Substitutions in a nanobody designed against heat shock protein HspQ

The target was bacterial heat shock protein HspQ: MDRSHNTKTIPASTDPAAPPQGVSGAAPLIAHARFRIGDTVRHRMFGFRGVVFDIDPVFANSEDWYEAIPAASRPARDQPFYHLFADNGESSYVAYVSQQNLVVDESGDPIDHPAIDALFEQQEDGSYELDPSRWH

The starting nanobody, numbered sequentially along its chain, was: QVKLQESGGGLVQPGESLTLSCAVSVRRFEYLPLGWYRQAPGKQREMVASIDFLGNTNYLDSVKGRFTVSRDNTKNTVKLQMNSLKPEDTAIYYCNAKETIEGRPVDYWGQGTQVTVSS

A model of the two together, with the target as the first chain:
């Protein structure tokens, strides 16, 4: 929750990195987040693709989730983590992925996930724009 | 710790109804696919009902029209309404939540609740 002036603001995502004024990791961009809601990304190691729909400024899942990752592959906690509507060509799912493991998806291909069609509109450049009227 | 706890099982007569409930202790419950599975004595565990992030559902053919799965994202619960119960529905019913770890699916399971439909 990030508040600077008004304690009644809608709750935001968790604590910031730099800069010290805890900016959220949503769109627009903040200093430490590389991706915004609607960006299409790919997992650098496993190759699945996804659309960003939520951002944690730092790791905010459970310790059990983190410890289930093999120790040699565990990402740093002090970086943004992204919630993705993801597709790997066989199934669609929701993924939680560290910034260090994401790259821009340059394919331009649509991502096959039912939630994307329900919540986003694909643009001509292959990116997705969240439609606020669909958030119900 | 991810915990799933089922309740609502019991002994009923054929044609009666039961409601199973499962409390799920997880950070972003609203993002998870959820489901109910069952295992009868001597049989493999089978999917009975599933419900995804958007509320889309799937059912085992033999329970369609009789069973209804639902989720409450404010209470972090998933429920299975079981109507017109038959002796062949007798089983241990398990709550399930699916998550991913580095792109790989991971299943979390409850301890199960017994449903017995007398013959």
């Amino acid at each position: 929750m990030d508040r600077s002036h008004n304690t009644k603001t809608i709750p935001a995502s968790t604590d910031p990195a730099a800069p010290p004024q805890g900016v959220s990791g949503a769109a627009p961009l903040i200093a430490h987040a590389r991706f915004r809601i609607g960006d299409t990304v790919r997992h650098r190691m496993f190759g699945f693709r996804g659309v960003v729909f939520d951002i944690d400024p730092v790791f905010a899942n459970s310790e059990d989730w983190y410890e289930a990752i093999p120790a040699a592959s565990r990402p740093a906690r002090d970086q943004p983590f992204y919630h993705l509507f993801a597709d790997n060509g066989e199934s669609s799912y929701v993924a939680y992925v560290s910034q260090q493991n994401l790259v821009v998806d340059e394919s331009g291909d649509p991502i096959d996930h039912p939630a994307i069609d329900a919540l986003f509109e694909q643009q001509e450049d292959g990116s997705y724009e969240l439609d606020p009227s669909r958030w119900h | 710790q991810v915990k799933l706890q089922e309740s609502g099982g019991g002994l009923v007569q054929p044609g009666e109804s039961l409601t199973l409930s499962c409390a799920v202790s997880v950070r972003r419950f609203e993002y998870l696919p959820l489901g109910w599975y069952r295992q009868a004595p001597g049989k493999q565990r089978e999917m009975v009902a599933s419900i995804d992030f958007l509320g889309n559902t799937n059912y085992l053919d033999s329970v369609k029209g009789r069973f209804t799965v639902s989720r409450d994202n404010t209470k972090n619960t998933v429920k299975l309404q079981m109507n017109s119960l038959k002796p062949e529905d007798t089983a241990i019913y398990y709550c399930n939540a699916k998550e991913t770890i580095e792109g790989r699916p991971v299943d979390y399971w409850g301890q199960g609740t017994q449903v017995t439909v007398s013959s």

All structures and outcomes were computed, so every statement about binding is a prediction rather than a measurement.

1. The CDR1 mutant p.Tyr31Lys ranked far worse than the starting design, which remained the current lead. Tyr31 had rested against target strand residues Phe53 and His83 and hydrogen-bonded to target Asp54. With lysine, the nanobody could not be placed reliably, suggesting that a flexible, charged side chain suited this partly aromatic surface poorly.

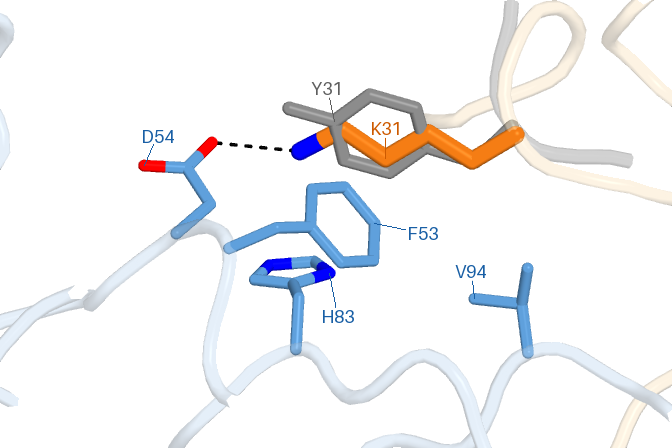
The p.Tyr31Lys site, with the old side chain in gray, the new one in orange, and target Phe53, Asp54, His83 and Val94 in blue. Throughout, dashed lines are the polar contacts of just the one model drawn; the text follows the consensus of the predictions, so the two can differ.

2. At the same position, p.Tyr31Leu was superior by the score and became the current lead. Leucine kept the contact with target Phe53 but gave up His83 and Asp54, while binder Gln1 lost a hydrogen bond to target Asp64. A compact hydrophobic fit against Phe53 may have mattered more than these interactions.

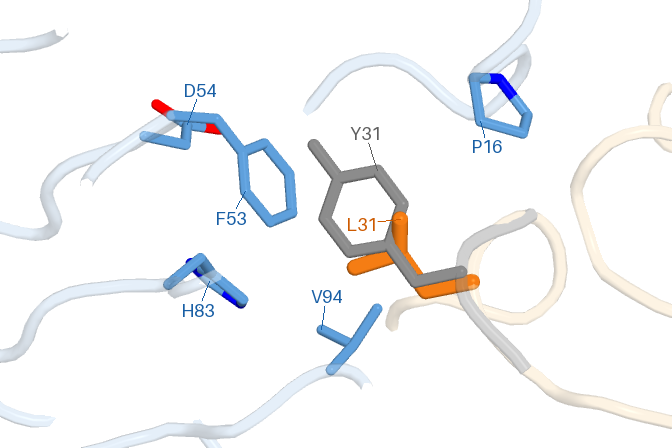
The p.Tyr31Leu site with target Phe53, Asp54 and His83.

3. Combining p.Leu31Arg in CDR1 with p.Leu54Ile in CDR2 gave a far inferior mutant by the score, and both were discarded. The two leucines had touched target Phe53 and Ala115, respectively, whereas the mutant had no dependable predicted placement. The earlier lysine result cast suspicion on a positive charge at position 31, but neither substitution was isolated.

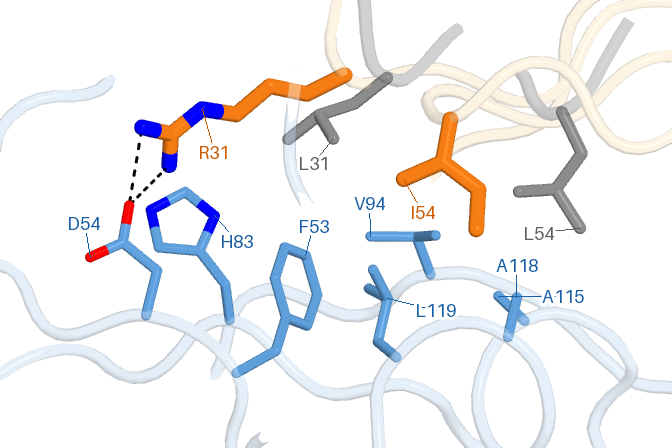
The p.Leu31Arg and p.Leu54Ile sites with target Phe53, His83, Ala115 and Ala118.

4. The substitution p.Leu31Met ranked far worse, so leucine stayed. Methionine still met target Phe53 and also reached Trp135. Elsewhere, binder Arg28 gained contact with target His83, and binder Glu99 lost its hydrogen bond to target Trp65. These changes did not readily explain so large a drop, although hydrophobicity alone was apparently insufficient here.

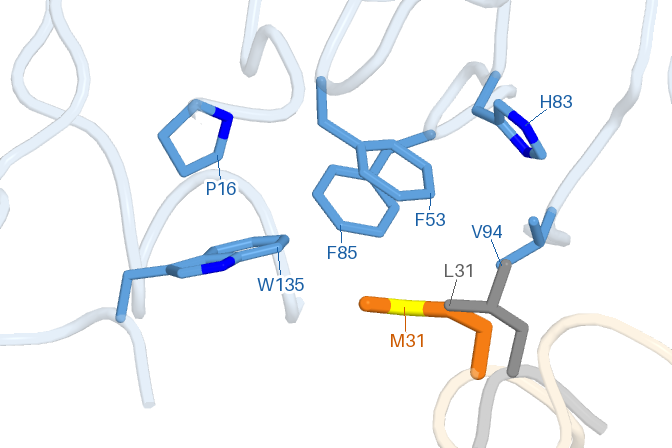
The p.Leu31Met site with target Phe53, His83 and Trp135.

5. In CDR3, p.Ile101Leu ranked about level with the current lead and was not adopted. Isoleucine had lain against Trp65 on a target helix, and leucine extended this contact to Ala68 and Ile69. Binder Thr100 gained a backbone hydrogen bond to target Trp65, but the bonds from binder Glu99 to Trp65 and binder Glu102 to target His43 disappeared. Gains and losses may have cancelled.

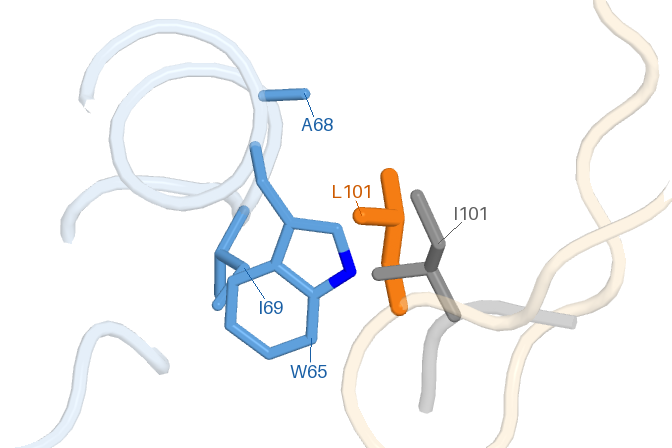
The p.Ile101Leu site with target Trp65, Ala68 and Ile69.

6. Further along CDR3, p.Arg104Asn left the ranking essentially unchanged and was set aside. Arginine had only grazed target Ala68 and Pro70, and asparagine made similarly marginal contact with target Phe46. Neither polar side chain appeared to contribute much to the interface.

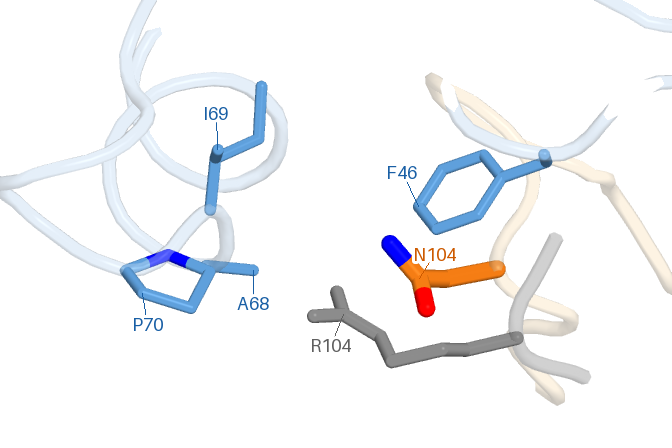
The p.Arg104Asn site with target Phe46, Ala68 and Pro70.

7. The CDR3 charge reversal p.Glu99Lys ranked better and was carried forward. Glutamate had hydrogen-bonded to target Trp65, whereas lysine bonded to target Asn61 and lay against Trp65 and Tyr96. Its long aliphatic stem plausibly suited those rings while leaving the amino group free for a polar partner. Binder Val2 and Val26 also gained contact with Trp65, and binder Phe53 with target His113, although binder Glu102 lost a hydrogen bond to target His43.

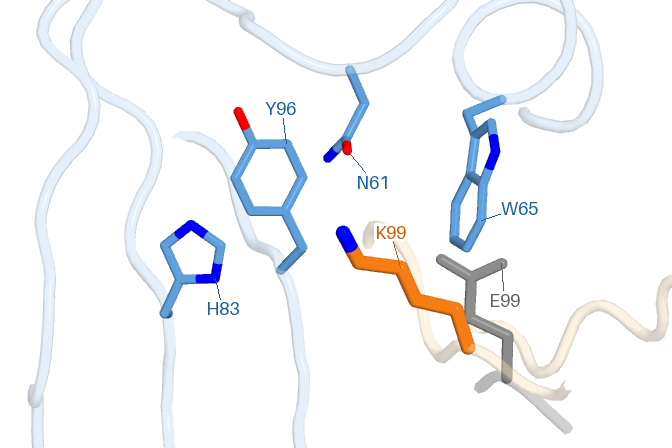
The p.Glu99Lys site with target Asn61, Trp65 and Tyr96.

8. With p.Arg104Phe in CDR3, the mutant was superior by the score and replaced the current lead. Arginine had by then settled against target Phe46 and Pro70, and phenylalanine kept both while adding Ile69 and Ser73. An aromatic ring probably matched this largely nonpolar patch better than arginine or asparagine had. Nearby, binder Val106 gained contact with target Trp65, and binder Tyr108 formed a hydrogen bond to the backbone of target Asp64.

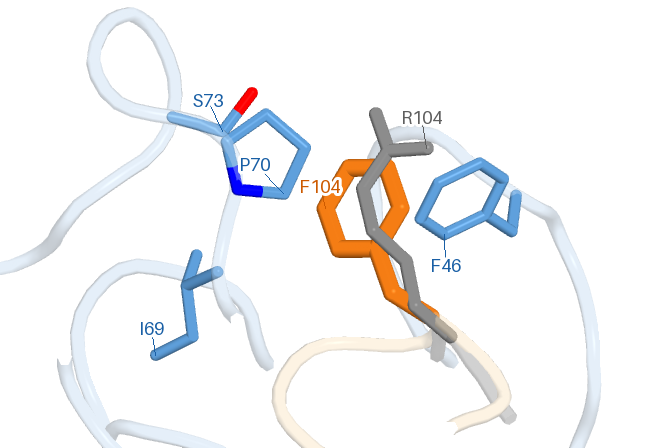
The p.Arg104Phe site with target Phe46, Ile69, Pro70 and Ser73.

9. The CDR3 pair p.Lys98Gln and p.Val106Ile ranked better, and both were retained. Lys98 had lacked a stable target contact, and glutamine only brushed target Trp65. Isoleucine preserved valine's contacts with target Trp65 and Ala68 and also reached Ile69. Binder Lys99 gained packing against target Asn61, while binder Glu102 and Phe104 lost contact with target Val97 and Ile69, respectively. Fuller hydrophobic coverage by Ile106 was a plausible explanation, but the two contributions could not be separated.

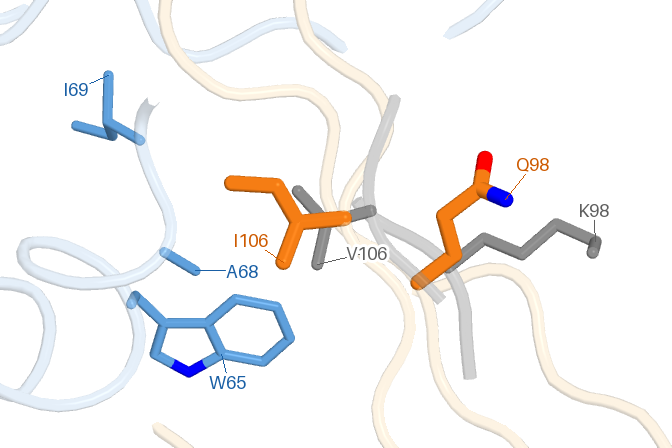
The p.Lys98Gln and p.Val106Ile sites with target Trp65, Ala68 and Ile69.

10. A mutant carrying p.Leu31Tyr in CDR1 and p.Pro105Lys in CDR3 was inferior by the score and was dropped. Tyrosine kept target Phe53 and recovered the His83 contact and Asp54 hydrogen bond, while neither residue at position 105 engaged the target steadily. Target Ile69 passed from binder Ile106 to Phe104, and binder Tyr108 lost its packing against target Asp64. This pair alone could not show which substitution was responsible.

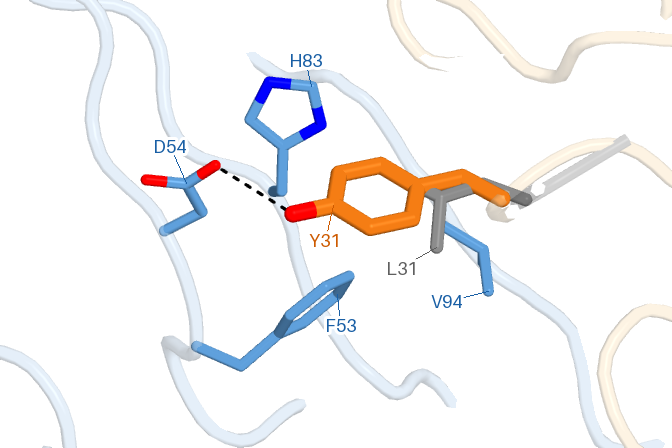
The p.Leu31Tyr site with target Phe53, Asp54, His83 and Val94.

11. In CDR2, p.Gly55Arg made no appreciable difference to the ranking, and the current lead stood. Neither glycine nor arginine held a persistent contact with the target, which probably explained why so large a change in size and charge was tolerated.

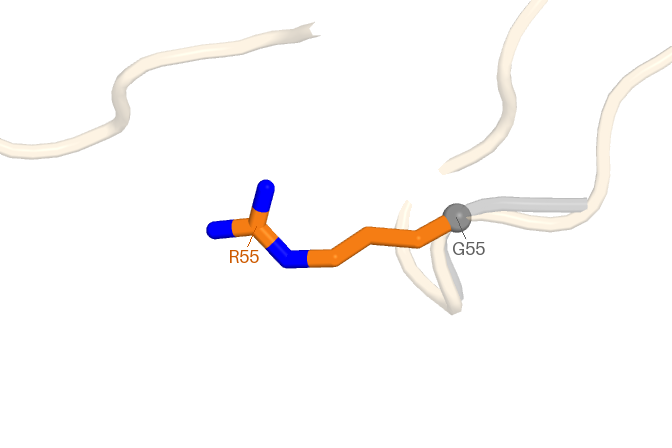
The p.Gly55Arg site, with no target residue near enough to be drawn.

12. On its own, p.Leu31Tyr ranked worse and was not kept. Tyrosine again added target His83 and the Asp54 hydrogen bond to leucine's contact with target Phe53. Binder Phe104 regained target Ile69, but binder Val26 lost target Trp65. The larger ring may have disturbed the seating of CDR1, and its extra contacts did not translate into a better ranking.

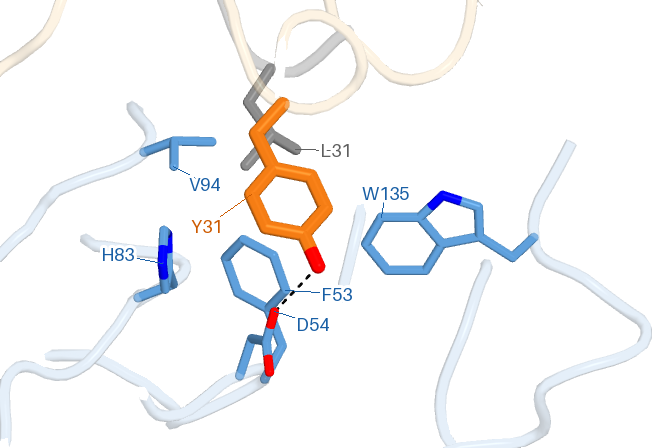
The p.Leu31Tyr site with target Phe53, Asp54, His83 and Trp135.

13. Together, the CDR3 substitutions p.Thr100Ser and p.Tyr108Thr proved inferior by the score, leaving the current lead in place. Serine preserved threonine's contacts with target Tyr93 and Ala95 and its main-chain hydrogen bond with Tyr96. Tyr108 had covered target Asp64 and Trp65 and bonded to the Asp64 backbone, whereas Thr108 scarcely reached Trp65, and the nanobody shifted on the target. Loss of the tyrosine seemed the likelier cause, though neither substitution was tested alone.

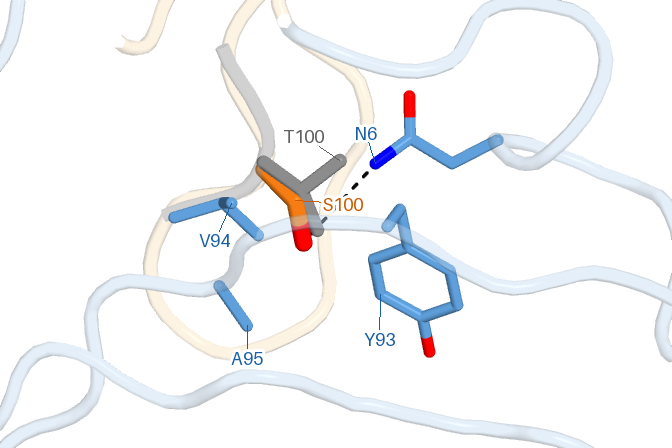
The p.Thr100Ser site with target Tyr93, Val94 and Ala95.

14. The CDR2 mutant p.Phe53Met was comparable by the score and was not taken forward. The binder's phenylalanine had contacted target Phe85, Val94, His113 and Ala115, of which methionine retained only Phe85. The other contacts therefore seemed dispensable, at least while a hydrophobic side chain still met Phe85.

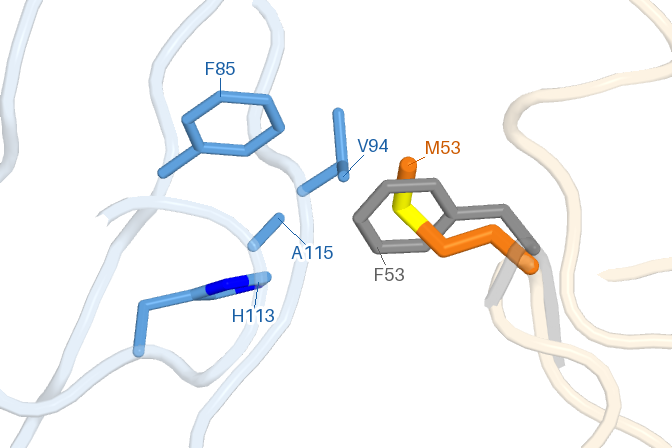
The binder's p.Phe53Met site with target Phe85, Val94, His113 and Ala115.

15. With p.Glu102Thr in CDR3, the design ranked far worse, and glutamate was retained. The Glu102 backbone had hydrogen-bonded to target His43 and the main chain of Tyr96, while its side chain bonded to target Ser98 and Asn101. It had also nestled against target Ile69, Pro75 and Ser98. No reliable arrangement of the complex emerged with threonine, whose short, neutral side chain presumably could not sustain this network.

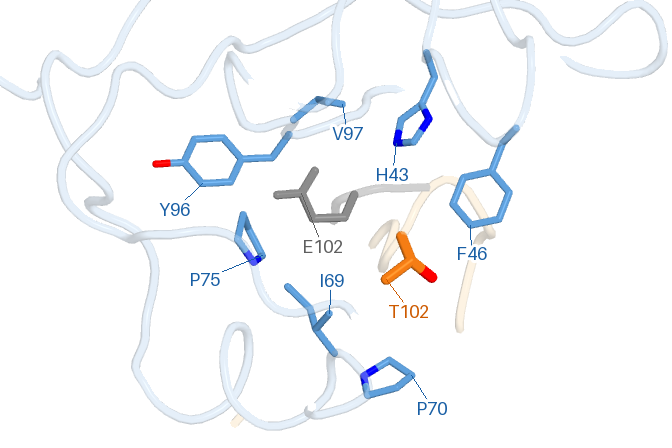
The p.Glu102Thr site with target His43, Ile69, Pro75 and Tyr96.

16. At the adjacent position, p.Ile101Val was inferior by the score and was rejected. Isoleucine had spanned target Trp65, Ile69 and Tyr96, but valine reached only Ile69, which also exchanged its contact with binder Ile106 for one with Phe104. Since leucine had been tolerated in an earlier design, the position appeared to need a side chain long enough to reach the aromatic rings.

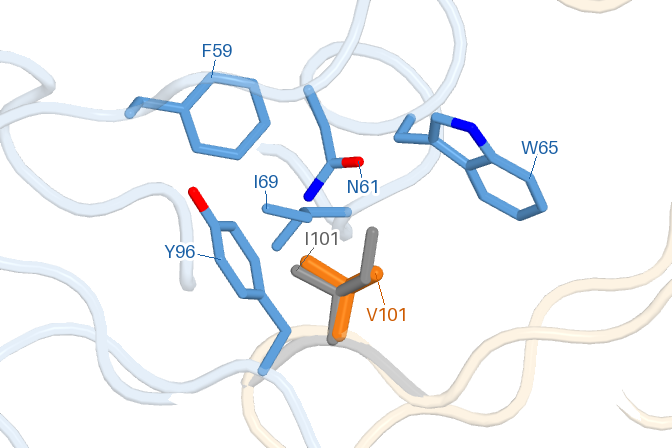
The p.Ile101Val site with target Trp65, Ile69 and Tyr96.

17. Pairing p.Phe53Met in CDR2 with p.Pro105Lys in CDR3 produced about the same ranking, and neither was adopted. Methionine again kept only target Phe85, and lysine skimmed target Thr9 where proline had made no lasting contact. Target Ile69 once more passed from binder Ile106 to Phe104. The apparent tolerance of Lys105 supported tyrosine as the source of the decline in mutant 10.

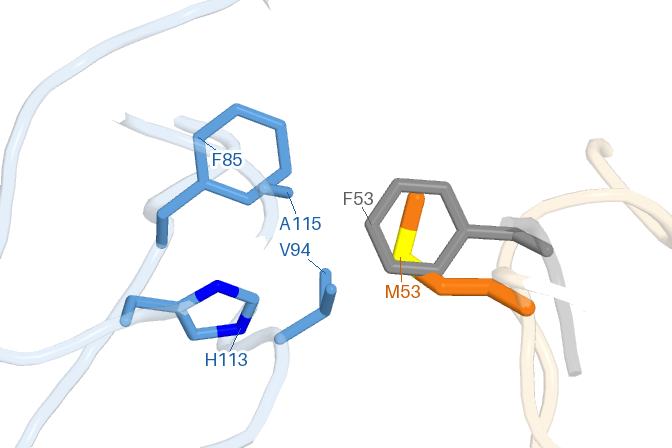
The binder's p.Phe53Met site beside target Phe85, Val94, His113 and Ala115.

The best design overall was mutant 9, which carried p.Tyr31Leu, p.Lys98Gln, p.Glu99Lys, p.Arg104Phe and p.Val106Ile. It ranked far better than the starting nanobody, and its interface was predicted with confidence.

Its sequence was: QVKLQESGGGLVQPGESLTLSCAVSVRRFELLPLGWYRQAPGKQREMVASIDFLGNTNYLDSVKGRFTVSRDNTKNTVKLQMNSLKPEDTAIYYCNAQKTIEGFPIDYWGQGTQVTVSS

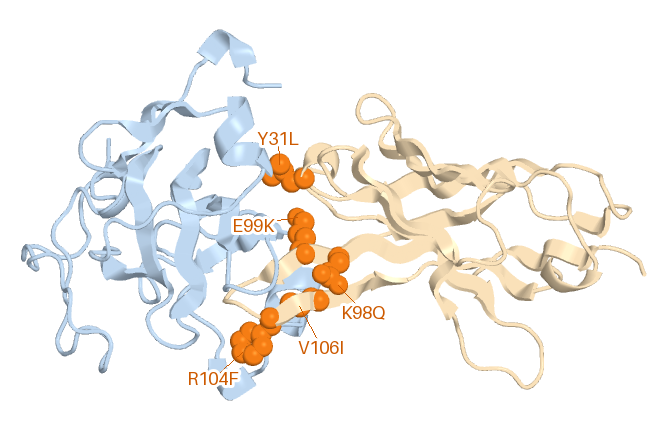
The whole final complex, with the target in pale blue, the binder in pale orange and the side chains that differ from the start as orange spheres.

Taken together, the predictions favored a binder whose CDR3 covered the nonpolar surface around target Trp65 and Ile69 while hydrogen-bonding to the strand containing Tyr96. On the binder, this meant lysine at 99, isoleucine or possibly leucine at 101, and phenylalanine at 104 against target Phe46 and Pro70. Binder Ile106 and Tyr108 completed the coverage of the helix, although their support came only from paired substitutions. Binder Thr100 and Glu102 supplied main-chain bonds to target Tyr96, and the long acidic side chain of Glu102 appeared to be a key polar anchor.

Outside CDR3, the predictions favored a compact leucine at binder position 31 against target Phe53. Binder Arg27 and Arg28 formed salt bridges to target Asp56 and Asp54 but were never varied, while binder positions 53, 55 and 105 tolerated the replacements tried without benefit. The changes to avoid, by these predictions, were a positive charge, methionine or tyrosine at 31, valine at 101, threonine at 102, and probably loss of the aromatic ring at 108.